# Fitting a nanobody to a helix-turn-helix regulator

A leucine on a loop near the end of the target chain lies against the face of a nanobody, cradled by a tryptophan, a tyrosine and an asparagine. The target is a helix-turn-helix transcriptional regulator from Comamonadaceae, possibly just one domain of it.

Target sequence: MQTLKPIRSLLGVTQKELGVGIECSQGNIANYESGLQSMPVHVAVRLIDFALGRGLSVTLDQVYGRDPLPELAQPAAQEQGHA

Starting nanobody: EVQLVESGGGLVQPGGSLRLSCAASGFTFDDFAMSWVRQAPGKGLEWVSYISDDGDRTNYADSVKGRFTISRDNSKNTLYLQMNSLRAEDTASYYCARGIGGPLPGGVWGQGTLVTVSS

Computed backbone of the complex, before any changes:
């Protein structure tokens, strides 16, 4: 899926670190990024939850490429008392 | 050993300019978005700016828009922040961070470089 590497880049994690965070192997992450394997919806939900914990809000439509990925167009949430 | 090292801070008068650098090592720099965050004395962390992995997308906190420019040189594994028209409220320690997530546990960010804007 074309969206996963850009999302992982924004999150600042390696494939191994993302795999730990969303309970997949590094090999699964690599296969999702290359398109060799489709990401199941339950894994996509864990990705959304992991991303939110790191300050990135994404939807299922953004994860699956139906909507464009967010930019850091939401710096106000990060400015409003992030400590 | 993943490492980010900031430099270029110092004392500058209001209206002045500084250019901060962040040297990255121990990871594939061009795989990651990068950001600058700052912490004024006795205050919390404030996100300043981010830049995408290829440098094509940037954004800024409203407080620095039009005055600060983020850039990167992937061939040198270096992130930059050009700070112009500096104000007293820009006084802070400036940190570079890997990704957009801010100061999370287990995040990759440097030791900081101090910028003091004072007469």
């Amino acid at each position: 899926m074309q969206t996963l590497k850009p999302i992982r880049s924004l999150l600042g994690v390696t494939q191994k670190e993302l795999g730990v965070g969303i309970e997949c192997s590094q090999g699964n992450i690599a296969n999702y990024e290359s398109g060799l394997q489709s990401m199941p919806v339950h894994v996509a939900v864990r990705l959304i939850d992991f991303a939110l914990g790191r300050g990135l809000s994404v939807t299922l439509d953004q994860v699956y490429g139906r909507d464009p990925l967010p930019e850091l167009a939401q710096p106000a949430a990060q400015e409003q008392g992030h400590a | 050993e993943v490492q980010l090292v900031e430099s270029g801070g110092g004392l500058v008068q209001p209206g002045g300019s500084l250019r901060l650098s962040c040297a990255a090592s121990g990871f594939t720099f061009d795989d990651f978005a990068m950001s600058w965050v700052r912490q004024a004395p006795g205050k919390g962390l404030e996100w300043v700016s981010y830049i995408s992995d290829d440098g094509d997308r940037t954004n800024y906190a409203d407080s620095v828009k039009g005055r600060f420019t983020i850039s990167r040189d992937n061939s040198k594994n270096t992130l930059y922040l050009q700070m112009n028209s500096l104000r007293a409220e820009d006084t802070a320690s400036y940190y570079c961070a890997r990704g957009i997530g801010g100061p999370l546990p287990g995040g990759v960010w440097g030791q900081g470089t101090l910028v003091t804007v004072s007469s």

All structures and binding effects here are computed, and none is measured by experiment. Residues are numbered sequentially along each chain, not by an antibody scheme.

That leucine is target L72, and its partners are the binder's W47 in the framework and Y50 and N59 in CDR2. In CDR1, D31 forms a salt bridge with target K5, F32 covers target G12 to T14, and A33 hydrogen-bonds to target S9. In CDR3, R98 reaches target G12 and E17, I100 makes a backbone hydrogen bond with target L10, and L104 rests against target R54. Each round tests replacements on the best design so far, called the reference.

## Round 1: A33S

A33S is predicted to impair binding. The alanine lies against target L10 while its backbone hydrogen-bonds to target S9. With serine, the binder cannot be placed reliably, so its new contacts are unknown. A hydroxyl may be unwelcome so close to a leucine. The starting design remains the reference.

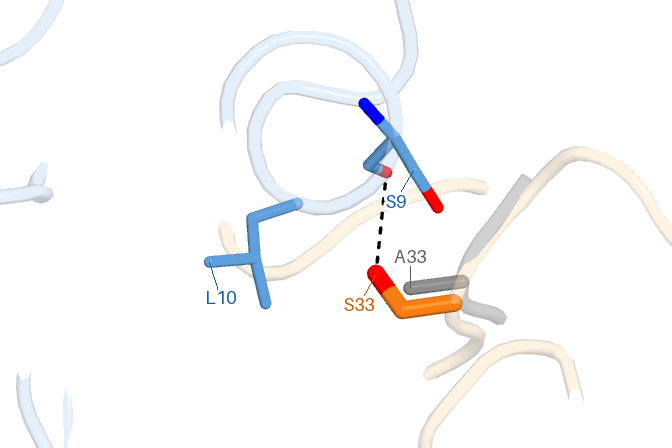
A33S beside target S9 and L10, with the old side chain gray, the new one orange and target residues blue. Only one of the repeated predictions is pictured each time, with dashes for its possible hydrogen bonds; the description keeps to bonds found in a majority of the models.

## Round 2: G102Y

With G102Y, predicted affinity increases. This CDR3 glycine has no lasting contact, whereas tyrosine reaches target R54, G55 and A77. Elsewhere, binder Y50 gains target L10, D31 loses a backbone hydrogen bond to target S9, and W47 leaves target L72. The surface covered by the ring probably outweighs these losses, and G102Y enters the reference.

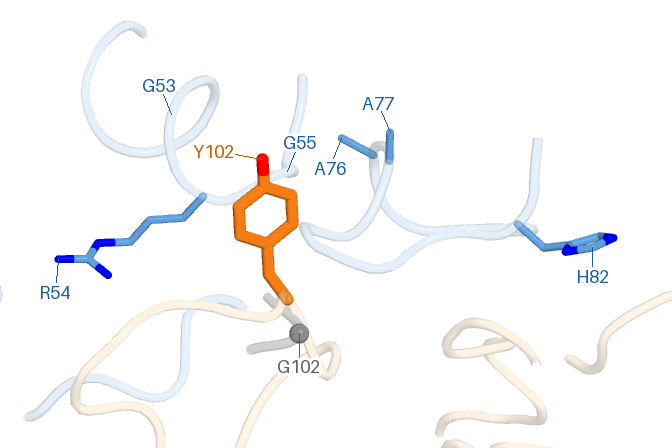
G102Y with target G53, R54, G55, A76, A77 and H82.

## Round 3: D54A + G106F

D54A + G106F gives a poorer predicted binder. Binder position 54, in CDR2, has no steady partner before or after. In CDR3, the new F106 meets target V13, E17, V20 and F50, which the glycine does not. Added contact is thus no guarantee of a gain. Covering the charged E17 with a ring could be costly, but either replacement may be responsible, and both are dropped.

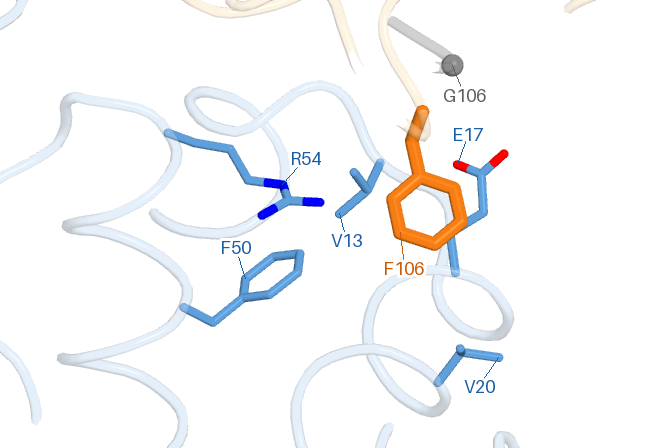
G106F near target V13, E17, V20, F50 and R54, with the old binder laid onto the new pose.

## Round 4: G99I

Predicted affinity falls sharply with G99I. The CDR3 glycine just grazes target S9, L10, L11 and G12 at the end of a helix, and the isoleucine variant yields no dependable model of the complex. The likely reason is that the chains approach too closely here to admit a side chain. G99 stays.

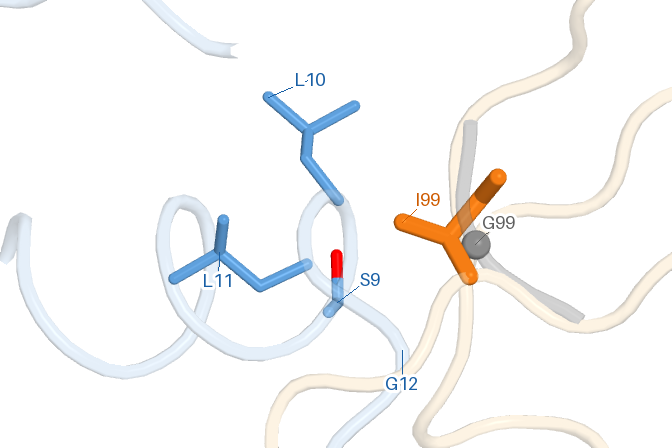
G99I laid onto the earlier pose, beside target S9 to G12.

## Round 5: Y50L

Y50L is predicted to boost binding greatly. The tyrosine touches target L10 and L72, and leucine keeps only L72. The gains appear elsewhere, between binder R57 and target L72, binder I100 and target P75, and binder F32 and target T14. A smaller, branched hydrophobic side chain may let the target's loop settle more closely against the nanobody. The reference now carries Y50L + G102Y.

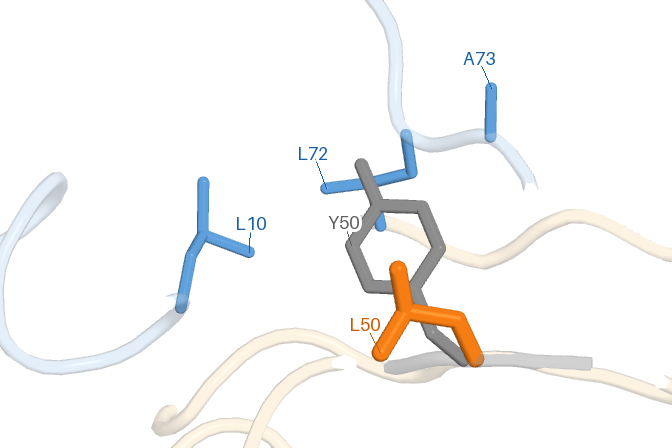
Y50L with target L10, L72 and A73.

## Round 6: G99I + Y102F

G99I + Y102F makes a far poorer predicted binder. In the reference, G99 skims target S9 to G12 and Y102 lies on target R54, G55 and P75, but the variant's position is uncertain. Since G99I alone causes a large loss, this round says little about the tyrosine hydroxyl. Neither replacement is kept.

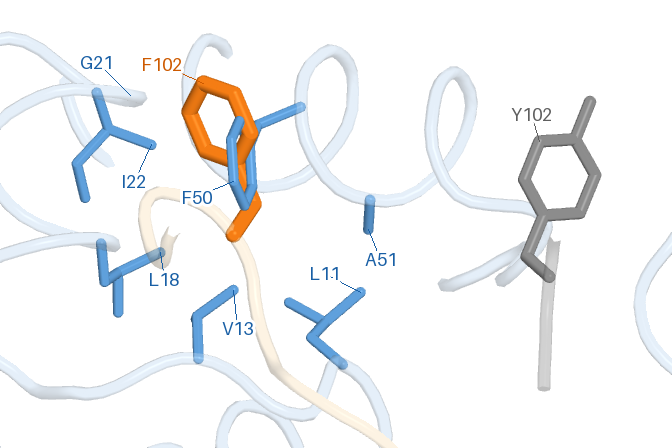
Y102F laid onto the earlier pose, with target residues including L11, V13, L18 and F50.

## Round 7: T58N + L104R

T58N + L104R is predicted to improve binding. Binder position 58 only brushes target L72, whether threonine or asparagine. R104 lies against target R54 as the leucine does, but brings like charges together, which would normally be unfavorable. The contacts do not explain the gain, and neither replacement can be credited alone. Both join the reference.

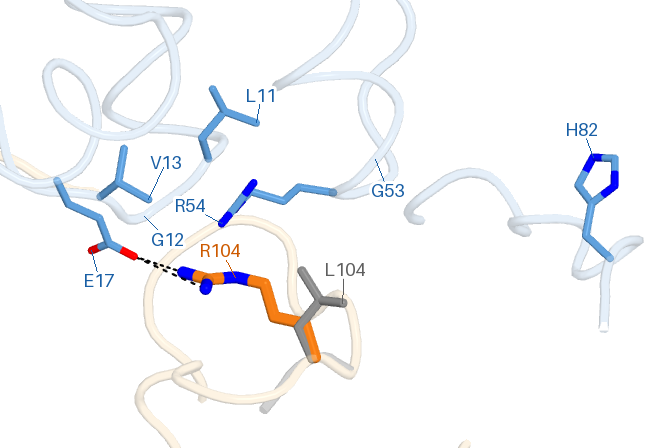
L104R with target residues including V13, E17, G53 and R54.

## Round 8: S52N

S52N leaves predicted affinity about the same. Serine and asparagine are both small and polar, and each makes only glancing contact with target L72 from CDR2. The reference keeps S52.

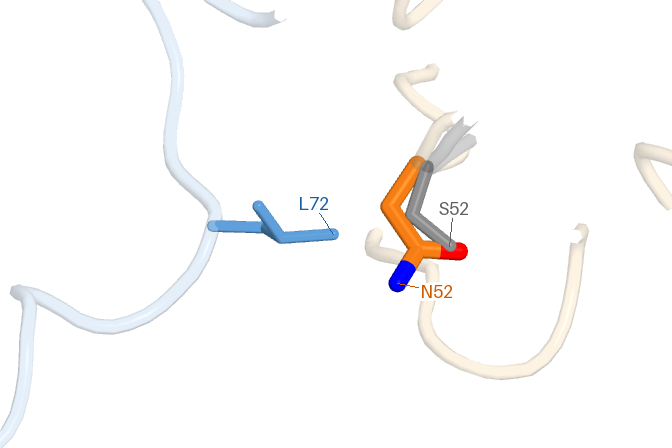
S52N beside target L72.

## Round 9: D56G

Predicted binding is essentially unchanged by D56G. Neither residue at this CDR2 position holds a contact with the target, so the charge seems dispensable. Binder Y102 picks up target A77 without evident benefit, and the replacement is not carried forward.

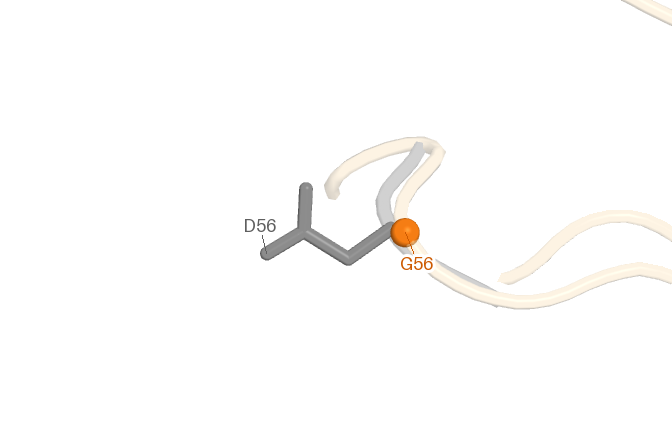
D56G, with no target residue near enough to draw.

## Round 10: Y102W

Predicted affinity decreases with Y102W. In the current reference, the tyrosine spans target G53 to G55 on one side and P75 and Q78 on the other. Tryptophan keeps R54, G55 and P75, hydrogen-bonds to the G53 backbone, and trades Q78 for A76 and A77. The larger ring may fit less well between these segments, although the contacts show no clear cause. Y102 stays.

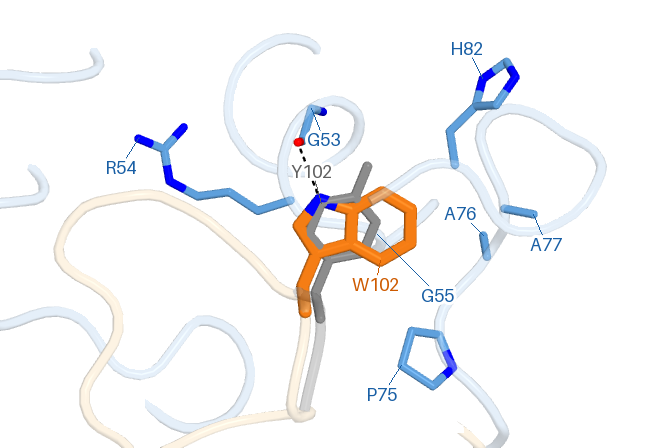
Y102W with target G53 to G55, P75 to A77, and H82.

## Round 11: F32Y

F32Y has little effect on predicted binding. Both rings cover target G12 and V13, though tyrosine gives up target T14. The shared aromatic ring probably does most of the work at this spot, and the reference retains F32.

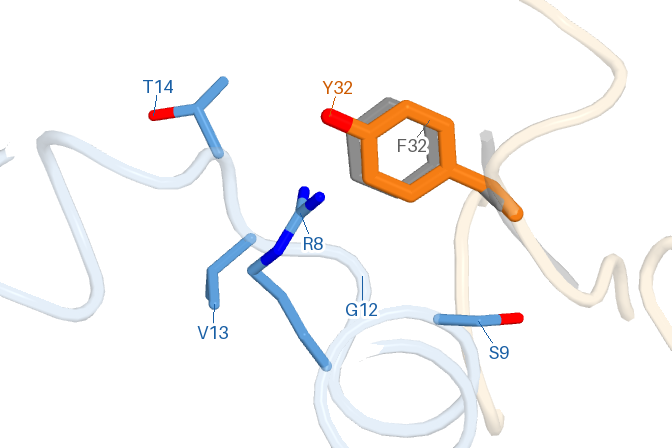
F32Y with target R8, S9, G12, V13 and T14.

## Round 12: R57Y + G101A

R57Y + G101A is predicted to diminish binding greatly. Y57 keeps the arginine's contact with target L72 and adds a hydrogen bond to its backbone. In CDR3, however, A101 loses the glycine's light touch on target P75, and neighboring I100 loses P75 too. The added methyl group may reshape CDR3, but the effects of the two replacements cannot be separated. Both are discarded.

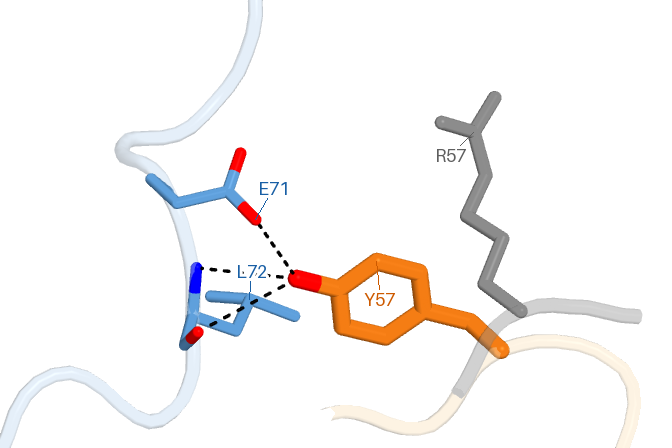
R57Y beside target E71 and L72.

## Round 13: N59I + R98S

With N59I + R98S, predicted affinity falls steeply. Binder N59 hydrogen-bonds to the backbone of target L72, and binder R98 to that of target G12. The variant has no trustworthy docked arrangement. Isoleucine has no side-chain group for such a bond and serine lacks arginine's reach, so either replacement could remove an anchor. The reference stands.

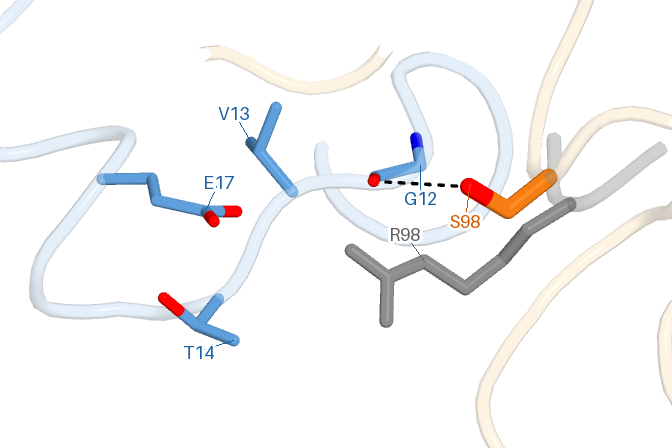
R98S with target G12, V13, T14 and E17.

## Round 14: R57V + N58S

R57V + N58S yields a much poorer predicted binder. V57 still meets target L72 and S58 still skims it, while binder Y102 loses target P75. These modest shifts do not readily explain so large a loss. As in round 12, R57 is replaced in company, so its importance is only suggested. Neither change is retained.

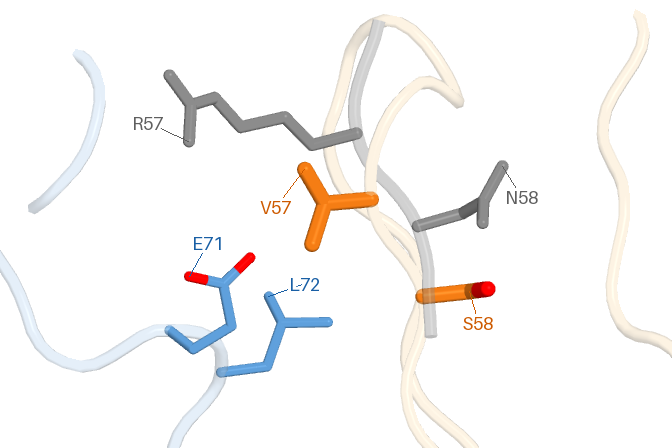
R57V + N58S beside target E71 and L72.

## Round 15: G99A

G99A is predicted to impair binding severely. Where glycine fits alongside target S9 to G12, even a methyl group leaves the binder without a reliable placement. Together with G99I, this suggests that the position has no spare room or needs a backbone shape favored by glycine. G99 remains.

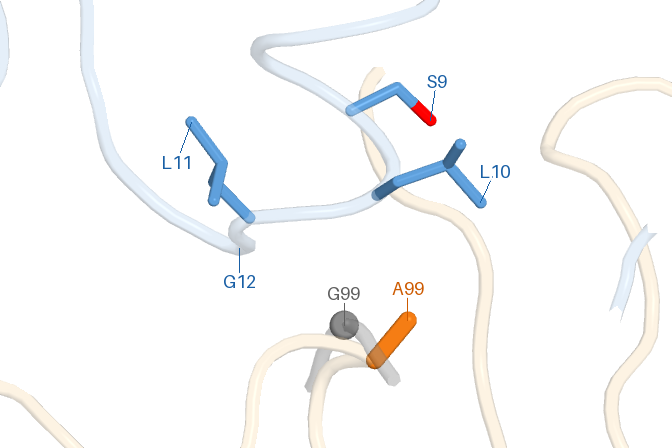
G99A laid onto the earlier pose, beside target S9 to G12.

## Round 16: D31R + S52L

Predicted affinity decreases greatly with D31R + S52L. R31 makes a backbone hydrogen bond to target S9, but the salt bridge to target K5 is gone. L52 sits more fully on target L72 than serine does, while binder W47, R57 and Y102 lose target A73, L72 and P75, respectively. Charge reversal and crowding of the loop are both plausible causes. The pair is set aside.

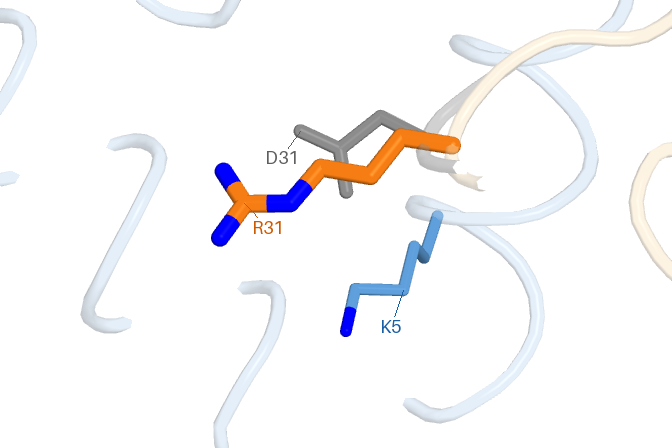
D31R beside target K5.

## Round 17: L50M

L50M is predicted to diminish binding markedly. Methionine keeps the leucine's contact with target L72 and extends to A73, so lost contact is not the explanation. With both tyrosine and methionine faring much worse than leucine, a compact, branched shape seems to matter beyond hydrophobicity. The reference keeps L50.

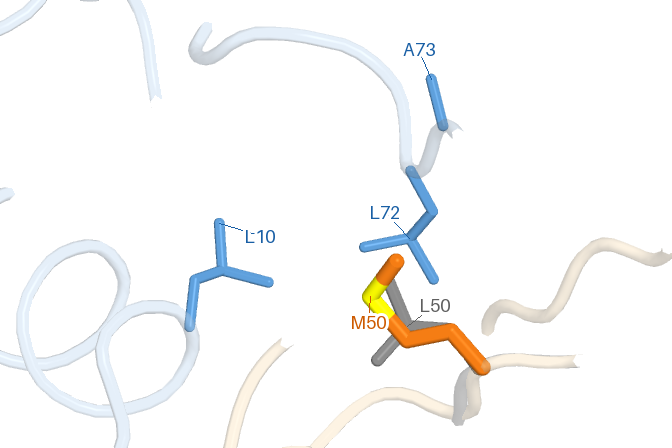
L50M with target L10, L72 and A73.

## Round 18: Y102L

Predicted affinity falls with Y102L. Leucine holds target R54 and P75 but gives up the tyrosine's contacts with target G53, G55 and Q78. It is probably too short to cover this patch as the flat ring does, and Y102 is retained.

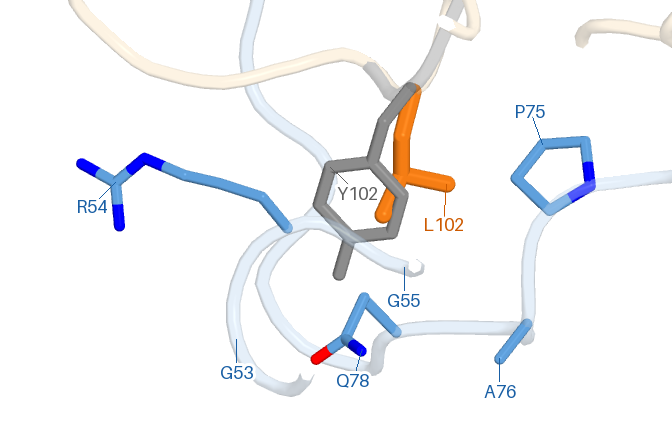
Y102L with target G53 to G55, P75, A76 and Q78.

## What this target wants from a binder

The best design is the reference from round 7, carrying Y50L + T58N + G102Y + L104R. It is a far better predicted binder than the start, and its interface is modelled with confidence.

Final nanobody: EVQLVESGGGLVQPGGSLRLSCAASGFTFDDFAMSWVRQAPGKGLEWVSLISDDGDRNNYADSVKGRFTISRDNSKNTLYLQMNSLRAEDTASYYCARGIGYPRPGGVWGQGTLVTVSS

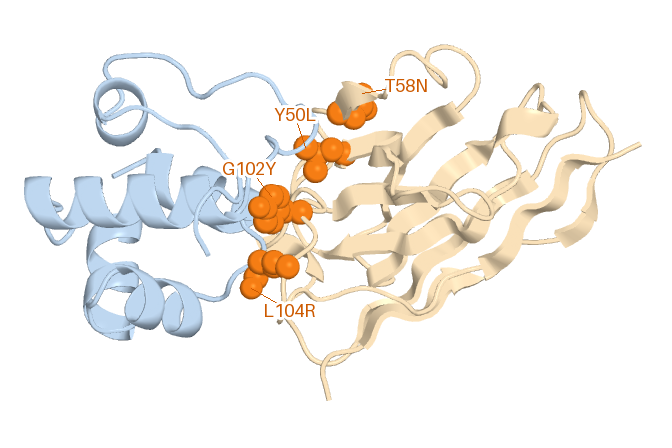
The final complex, with the target pale blue, the binder pale orange and the side chains that differ from the start as orange spheres.

Along target K5 to T14, the predictions favor a close backbone approach, with glycine at binder position 99 and alanine over serine at 33. Binder A33, R98 and I100 hydrogen-bond to the target's backbone, D31 pairs with target K5, and position 32 accepts phenylalanine or tyrosine.

Around target L72, they favor leucine at binder position 50, with R57 and N59 alongside and W47 against target A73 to P75. Between target R54 and P75, they favor tyrosine at binder position 102 over glycine, leucine or tryptophan. Binder N58 and R104 are supported only as a pair, and the case for keeping D31, R57, N59, R98 and G101 likewise rests on paired replacements.

The predictions argue against adding a side chain at binder position 99, replacing the leucine at 50 with a longer residue, and choosing a replacement merely because it touches more of the target.